Interviewer: This site on a DUF4377 domain-containing protein from Tenacibaculum combines a greasy helical face with loops rich in charged residues. How can one minibinder bury the first while satisfying the second?

The target is: MGTMIYTKISSLFTRTISKKPKKEKLITIASKRIVNNINSLKKGILIKEKSFNDWTLYNRDIKGFIYEDGYEYELIVSENDIEKTFSLVRVLTKTKKLSENLPC

The starting binder is: SMIYAIMALIAPYADLDYDDVDELVDILKELSPEDRRTILSFLQMKIRTDPENRKVYESIYNKLKAA

The two are predicted to dock like this:
Amino acid sequence: MGTMIYTKISSLFTRTISKKPKKEKLITIASKRIVNNINSLKKGILIKEKSFNDWTLYNRDIKGFIYEDGYEYELIVSENDIEKTFSLVRVLTKTKKLSENLPC
Amino acid sequence: SMIYAIMALIAPYADLDYDDVDELVDILKELSPEDRRTILSFLQMKIRTDPENRKVYESIYNKLKAA
């Protein structure tokens, strides 16, 4: 008798992999990162969700995204509702430029 | 042995939302008390060793422990 518990869990993870995010969002990634004093060994990326917002420090990786200094990006991402982390859906633009109004 | 197969399914992080966590906990409630303790210990280890996914594992742990 196969294990019903194992099969149920396997089914759950198979469905989760095929699940579409509830809402995708557009974010802008700044062309420079800043040193995060809390995590002094790593630089944090700067994001904003709307063009009028200030840059906000994001201390996590964006899953599936490879950052390259010197480029400003527009990304479509999905957000995990427990971790609040972003996963890359698609790169819309990658522009070689210095982002405006960067914090020091 | 079945418990180790279940641990192997859970060990790779899946991008679980809150509904997925609730469904997983409902399934895990069917475990024997011994296997339930084993899964709880495994989750504690994952919380310690995989801090990037800590909140997902904590959510599972807390809900399963309370069940």

Designer: It begins with its first two helices against target Ile5, Tyr6, Ile9, Leu12 and Phe13, while a loop, the start of its second helix and its fourth helix meet target Asn80 to Glu83. Every structure and binding effect here is computed, not measured.

Interviewer: Taking that binder as the baseline, what does p.Asp20Phe do?

Designer: It is predicted to impair binding. Binder Asp20, in the second helix, forms a salt bridge with target Lys19. An aromatic ring cannot replace that pairing, and the design has no reliable placement.

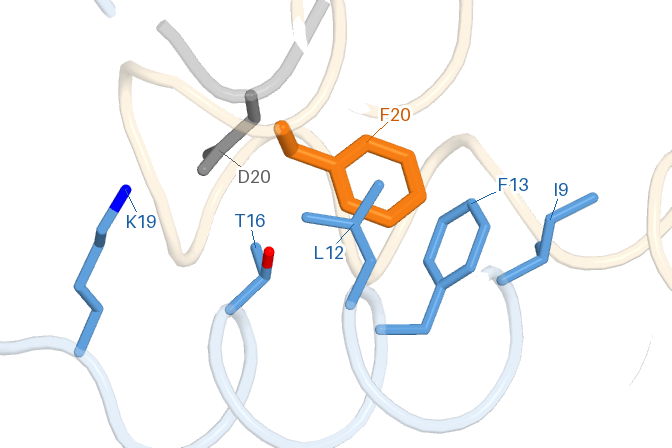
The p.Asp20Phe design overlaid on the baseline pose near target Thr16 and Lys19, with the old side chain gray, the new orange and target residues blue. Each close-up shows one of several predicted models, with close polar atoms joined by dashes; the text goes by what most predictions agree on, which may be fewer bonds.

Interviewer: And p.Leu16Gln?

Designer: That is predicted to be harmful. Leu16, in a binder loop, rests against target Phe13 and hydrogen-bonds through its backbone to target Asn80. With glutamine the pose becomes uncertain, probably because a polar amide suits the aromatic surface poorly.

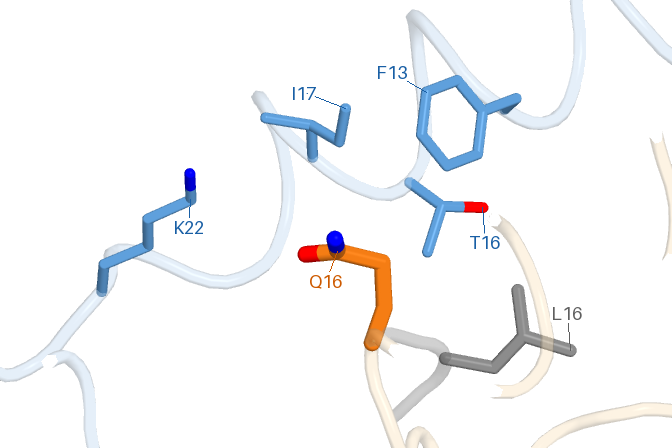
The p.Leu16Gln substitution near target Phe13 and Ile17.

Interviewer: What about p.Tyr13Lys/p.Asp17Leu/p.Ile27Tyr/p.Asn53Lys?

Designer: The set is predicted to impair binding. It removes binder Asp17's salt bridge to target Lys19 and puts a bulky ring where Ile27 nestles against target Ile5, Lys8 and Ile9. Binder positions 13 and 53 have little contact to lose. No dependable pose emerges, and no single substitution can be blamed.

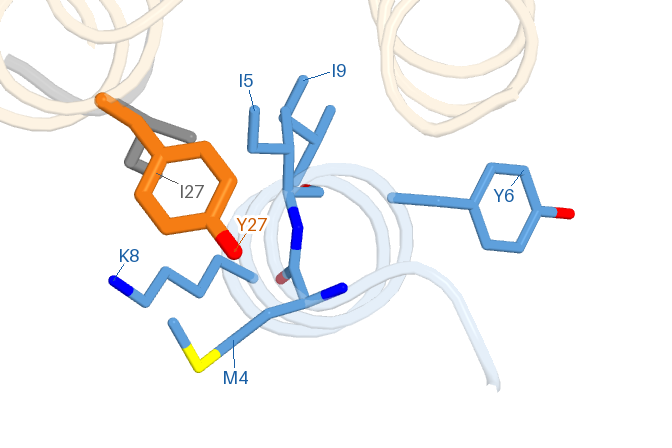
The p.Ile27Tyr substitution overlaid on the baseline pose near target Ile5, Lys8 and Ile9.

Interviewer: How does p.Met2Thr/p.Tyr18Phe/p.Glu23Asp/p.Val56Lys fare?

Designer: It is predicted to be harmful, with uncertain docking. Lysine puts a charge where binder Val56 meets target Ile82, and aspartate shortens binder Glu23's reach toward target Arg15. Either might matter, as might the trimmed binder side chains beside target Thr3 and Asp81.

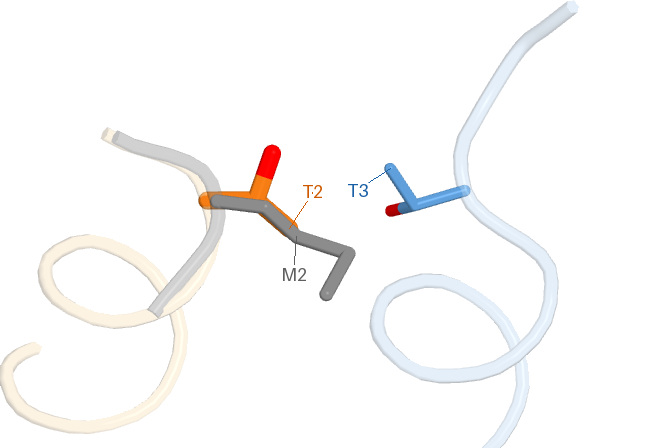
The p.Met2Thr substitution overlaid on the baseline pose beside target Thr3.

Interviewer: And p.Met2Thr/p.Asp17Gln/p.Tyr18His/p.Lys55Asn?

Designer: These are predicted to be harmless but no better, so the baseline stays. Binder Gln17 trades a salt bridge and a repulsion for hydrogen bonds to the backbone of target Glu79 and Asp81. Binder His18 keeps tyrosine's contacts, Asn55 adds a hydrogen bond to target Glu83, and Thr2 shifts to target Gly2. Binder Ile10 leaves target Phe13, so gains and losses may cancel.

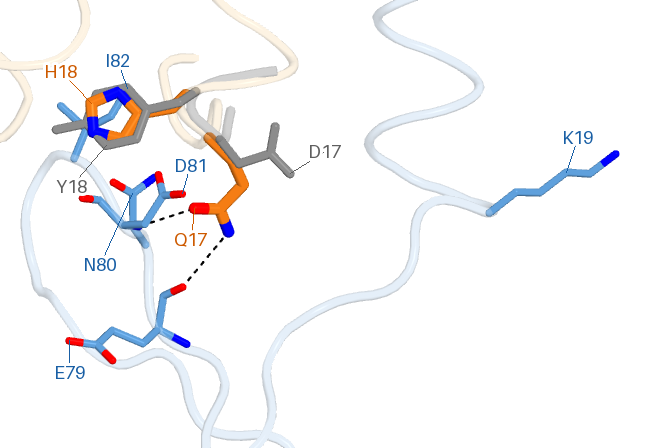
The p.Asp17Gln/p.Tyr18His substitutions near target Glu79, Asp81 and Ile82.

Interviewer: What happens with p.Asp20Ala?

Designer: It is predicted to impair binding, leaving no trustworthy pose. Since small alanine and large phenylalanine both fare poorly, the likely cause is losing the carboxylate that pairs with target Lys19.

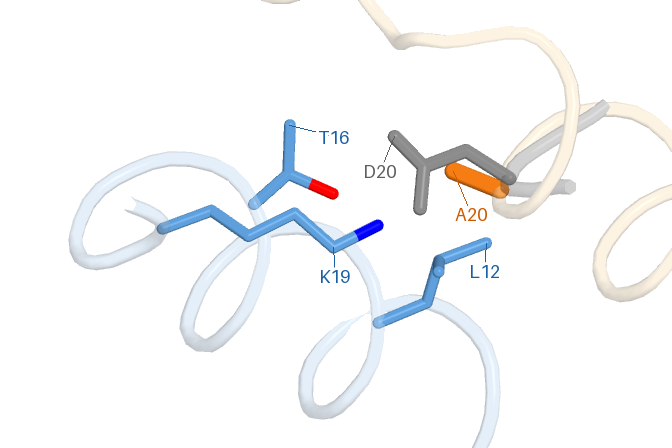
The p.Asp20Ala substitution overlaid on the baseline pose near target Thr16 and Lys19.

Interviewer: Consider p.Tyr18Trp/p.Glu23Tyr/p.Val56Asp.

Designer: Together they are predicted to be harmful, and placement is unresolved. Binder position 18 grows bulkier beside target Asp81, position 23 gives up the charge pairing with target Arg15, and position 56 brings an acid toward target Ile82 and Glu83. Their effects cannot be separated.

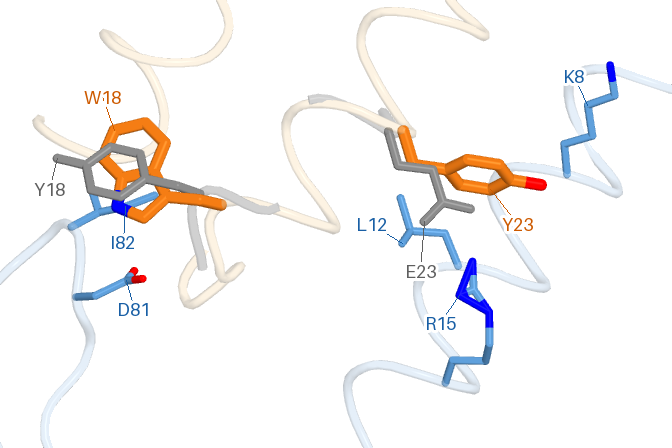
The p.Glu23Tyr/p.Tyr18Trp substitutions overlaid on the baseline pose near target Arg15, Asp81 and Ile82.

Interviewer: What of p.Leu16Glu?

Designer: It is predicted to impair binding. As with glutamine, the pose is doubtful, suggesting that target Phe13 needs a nonpolar neighbor here.

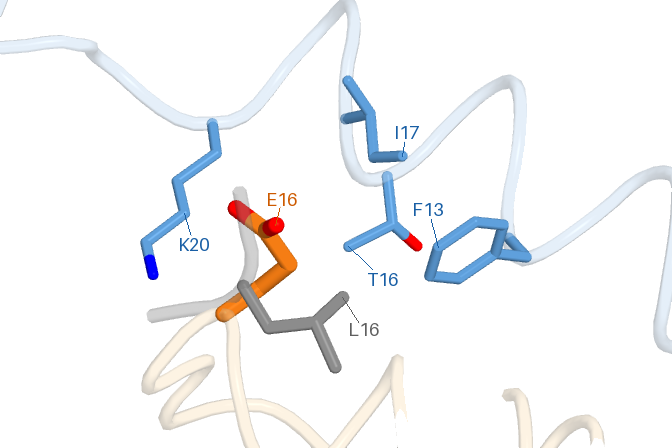
The p.Leu16Glu substitution near target Phe13 and Ile17.

Interviewer: And p.Ile27Leu?

Designer: It is predicted to be neutral and is not kept. Binder Leu27 retains target Lys8 and Ile9 but loses Ile5. Binder Leu24 gains target Phe13, while Glu30 loses its salt bridge and Met2 and Leu31 lose their packing.

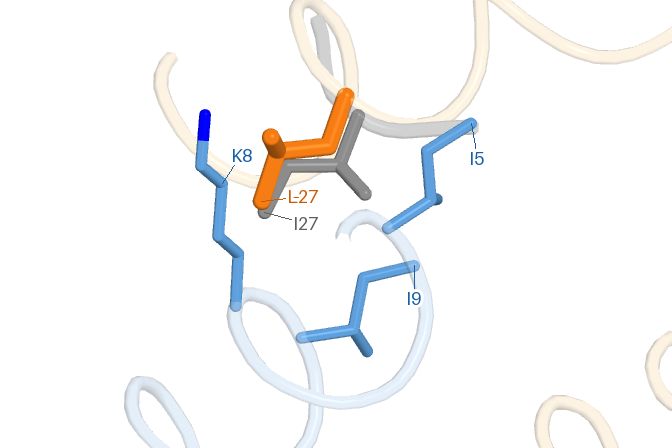
The p.Ile27Leu substitution near target Ile5, Lys8 and Ile9.

Interviewer: What does p.Tyr18Arg do?

Designer: It is predicted to improve binding and becomes the baseline. At the start of the binder's second helix, arginine keeps the backbone hydrogen bond to target Asp81 and adds a salt bridge to it, plausibly explaining the gain. Binder Val21 takes over packing against target Ile82, while binder Asp17 and Asp20 pair with target Lys20.

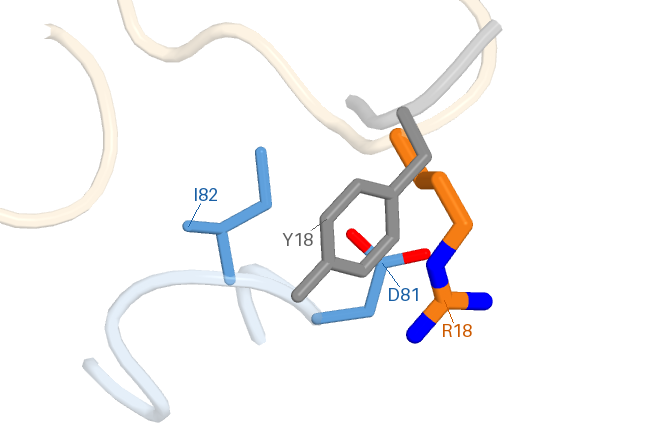
The p.Tyr18Arg substitution beside target Asp81 and Ile82.

Interviewer: How about p.Met2Ser/p.Tyr13Phe/p.Glu23Met/p.Val56Ile?

Designer: The group is predicted to be helpful, and all of it carries forward. Binder Met23 exchanges the salt bridge to target Arg15 for packing on target Thr16, alongside Leu12. Binder Ile56 keeps valine's contacts, and Ser2 stays against target Gly2. Binder Phe13 sheds the hydrogen bond tyrosine now makes to target Asn80 and only grazes target Phe13. More nonpolar burial may help, but the credit is shared.

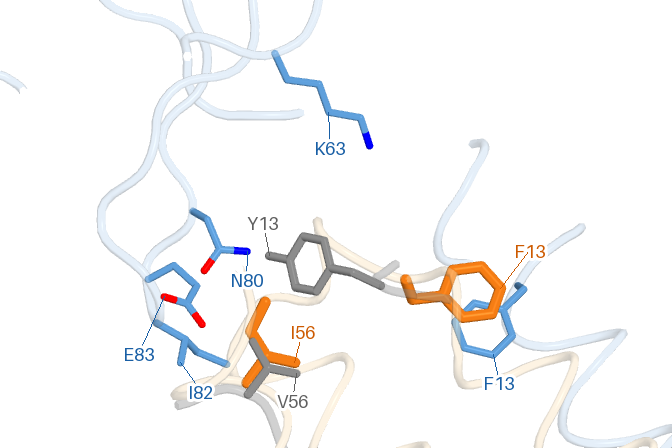
The p.Val56Ile/p.Tyr13Phe substitutions near target Phe13, Asn80, Ile82 and Glu83.

Interviewer: And p.Glu30Leu?

Designer: It is predicted to be harmless, without benefit, so the baseline stands. At the end of the binder's second helix, leucine still touches target Ile5 and replaces the salt bridge to target Lys8 with packing, apparently an even trade.

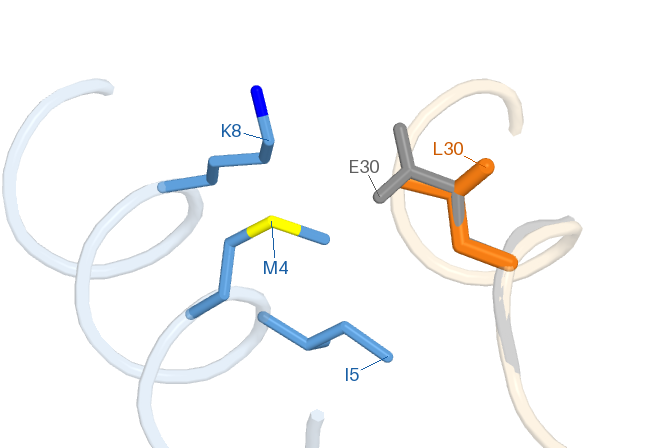
The p.Glu30Leu substitution near target Ile5 and Lys8.

Interviewer: What does p.Ile27Leu do on this baseline?

Designer: Here it is predicted to improve binding, and it is kept. Leucine adds target Ile5 to isoleucine's contacts with target Lys8, Ile9 and Leu12. Binder Leu16, Leu24 and Leu31 gain packing, though Ala5 and Leu9 lose some. Given the earlier neutral result, leucine's value seems to depend on the surrounding residues.

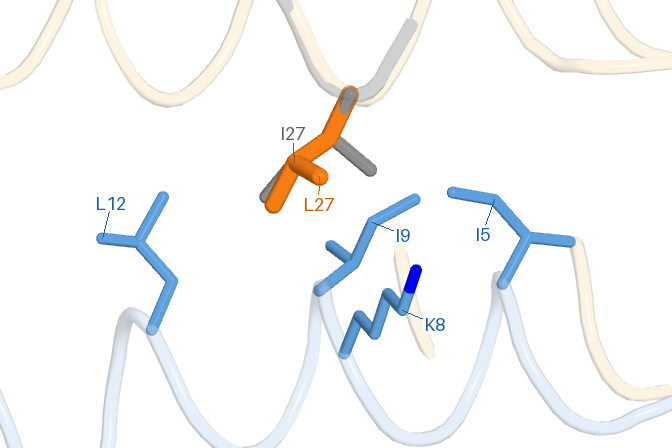
The p.Ile27Leu substitution among target Ile5, Lys8, Ile9 and Leu12.

Interviewer: What about p.Ile56Asn?

Designer: It is predicted to be very harmful, with no credible pose. Binder Ile56 lies against target Ile82 and Glu83, its backbone hydrogen-bonded to the latter. A polar amide probably cannot supply that packing, consistent with the poorer designs containing lysine or aspartate here.

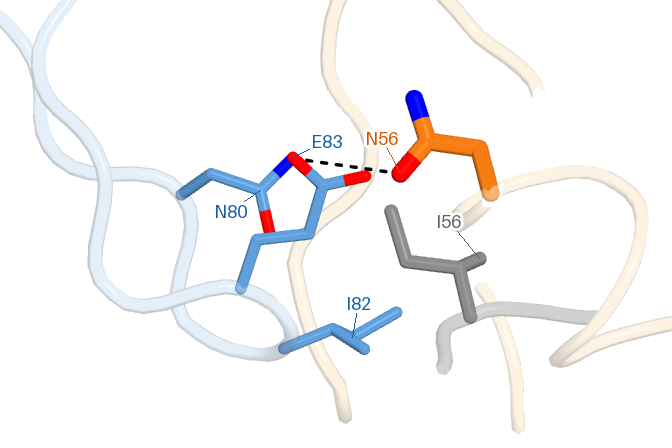
The p.Ile56Asn substitution near target Ile82 and Glu83.

Interviewer: And p.Leu16Ile/p.Asp20Pro/p.Asp35Gly?

Designer: They are predicted to impair binding severely, and docking is uncertain. The substitutions reshape the binder side chain against target Ile17 and remove the acids that bond to target Lys20 and Tyr6. Proline and glycine may also destabilize their helices; any of these changes could contribute.

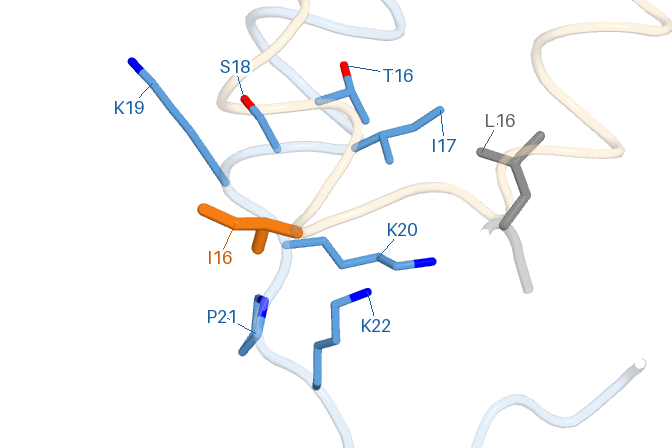
The p.Leu16Ile substitution overlaid on the baseline pose near target Ile17 and Lys20.

Interviewer: How does p.Phe13Met/p.Leu16Gln/p.Arg18Gln/p.Lys55Arg fare?

Designer: It is predicted to be strongly harmful, without a convincing pose. Binder Gln16, already unfavorable alone, is a suspect. But the design also loses the ring against target Phe13 and the positive charge beside target Asp81, and alters the side chain against target Glu83.

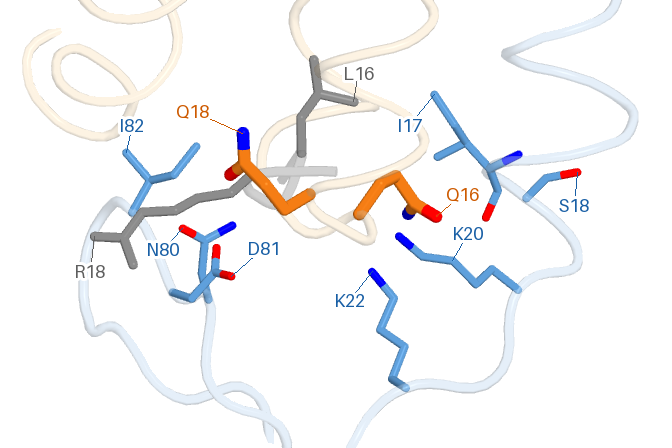
The p.Leu16Gln/p.Arg18Gln substitutions overlaid on the baseline pose near target Ile17, Asn80 and Asp81.

Interviewer: And p.Pro12Glu/p.Glu30Leu/p.Ile39Leu?

Designer: This combination is predicted to be helpful and is adopted. Binder Leu30 touches target Ile5 just as glutamate does, positions 12 and 39 make no stable target contact before or after, and binder Leu31 loses target Ile5. The contacts do not explain the gain, though replacing proline might steady the first helix.

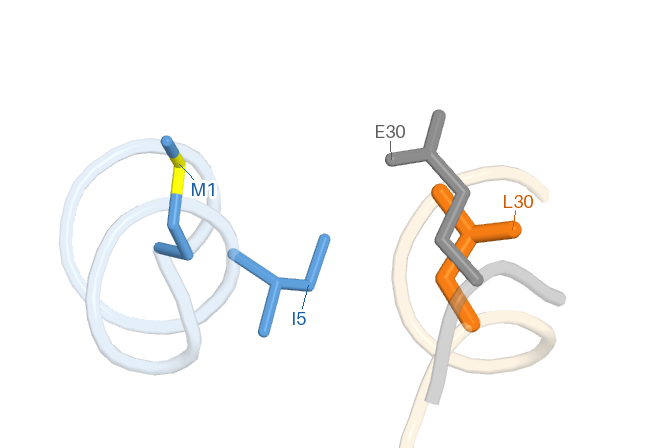
The p.Glu30Leu substitution near target Met1 and Ile5.

Interviewer: Which design is best overall?

Designer: That one, which has a confidently modelled interface and is predicted to bind far better than the start.

Its sequence is: SSIYAIMALIAEFADLDRDDVDMLVDLLKLLSPEDRRTLLSFLQMKIRTDPENRKIYESIYNKLKAA

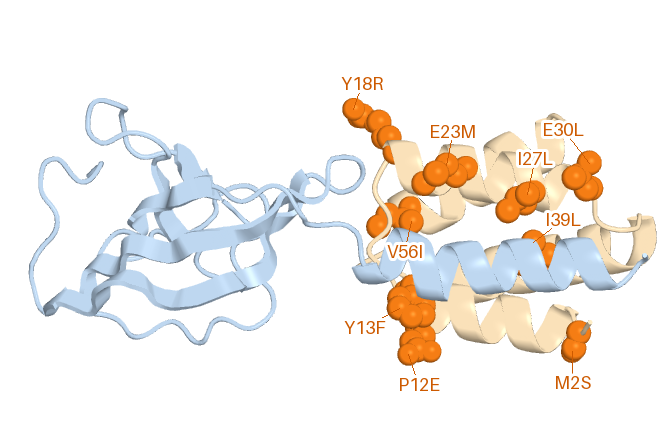
The final complex, with the target pale blue, the binder pale orange and side chains differing from the start as orange spheres.

Interviewer: So what does this target want from a binder?

Designer: The predictions favor nonpolar side chains along the target's helical face: binder Ile6, Leu9, Ile10, Phe13, Met23, Leu24, Leu27 and Leu31, with Leu16 against target Ile17. They favor an acid at binder position 20, facing target Lys19 or Lys20, and arginine at 18 beside target Asp81, although its salt bridge does not persist in the final model. Binder position 56 suits valine or isoleucine against target Ile82, with the backbone of binder residues 54 to 56 hydrogen-bonded to target Glu83. They argue against polar or charged side chains at binder positions 16 and 56, and against removing the charge at 20.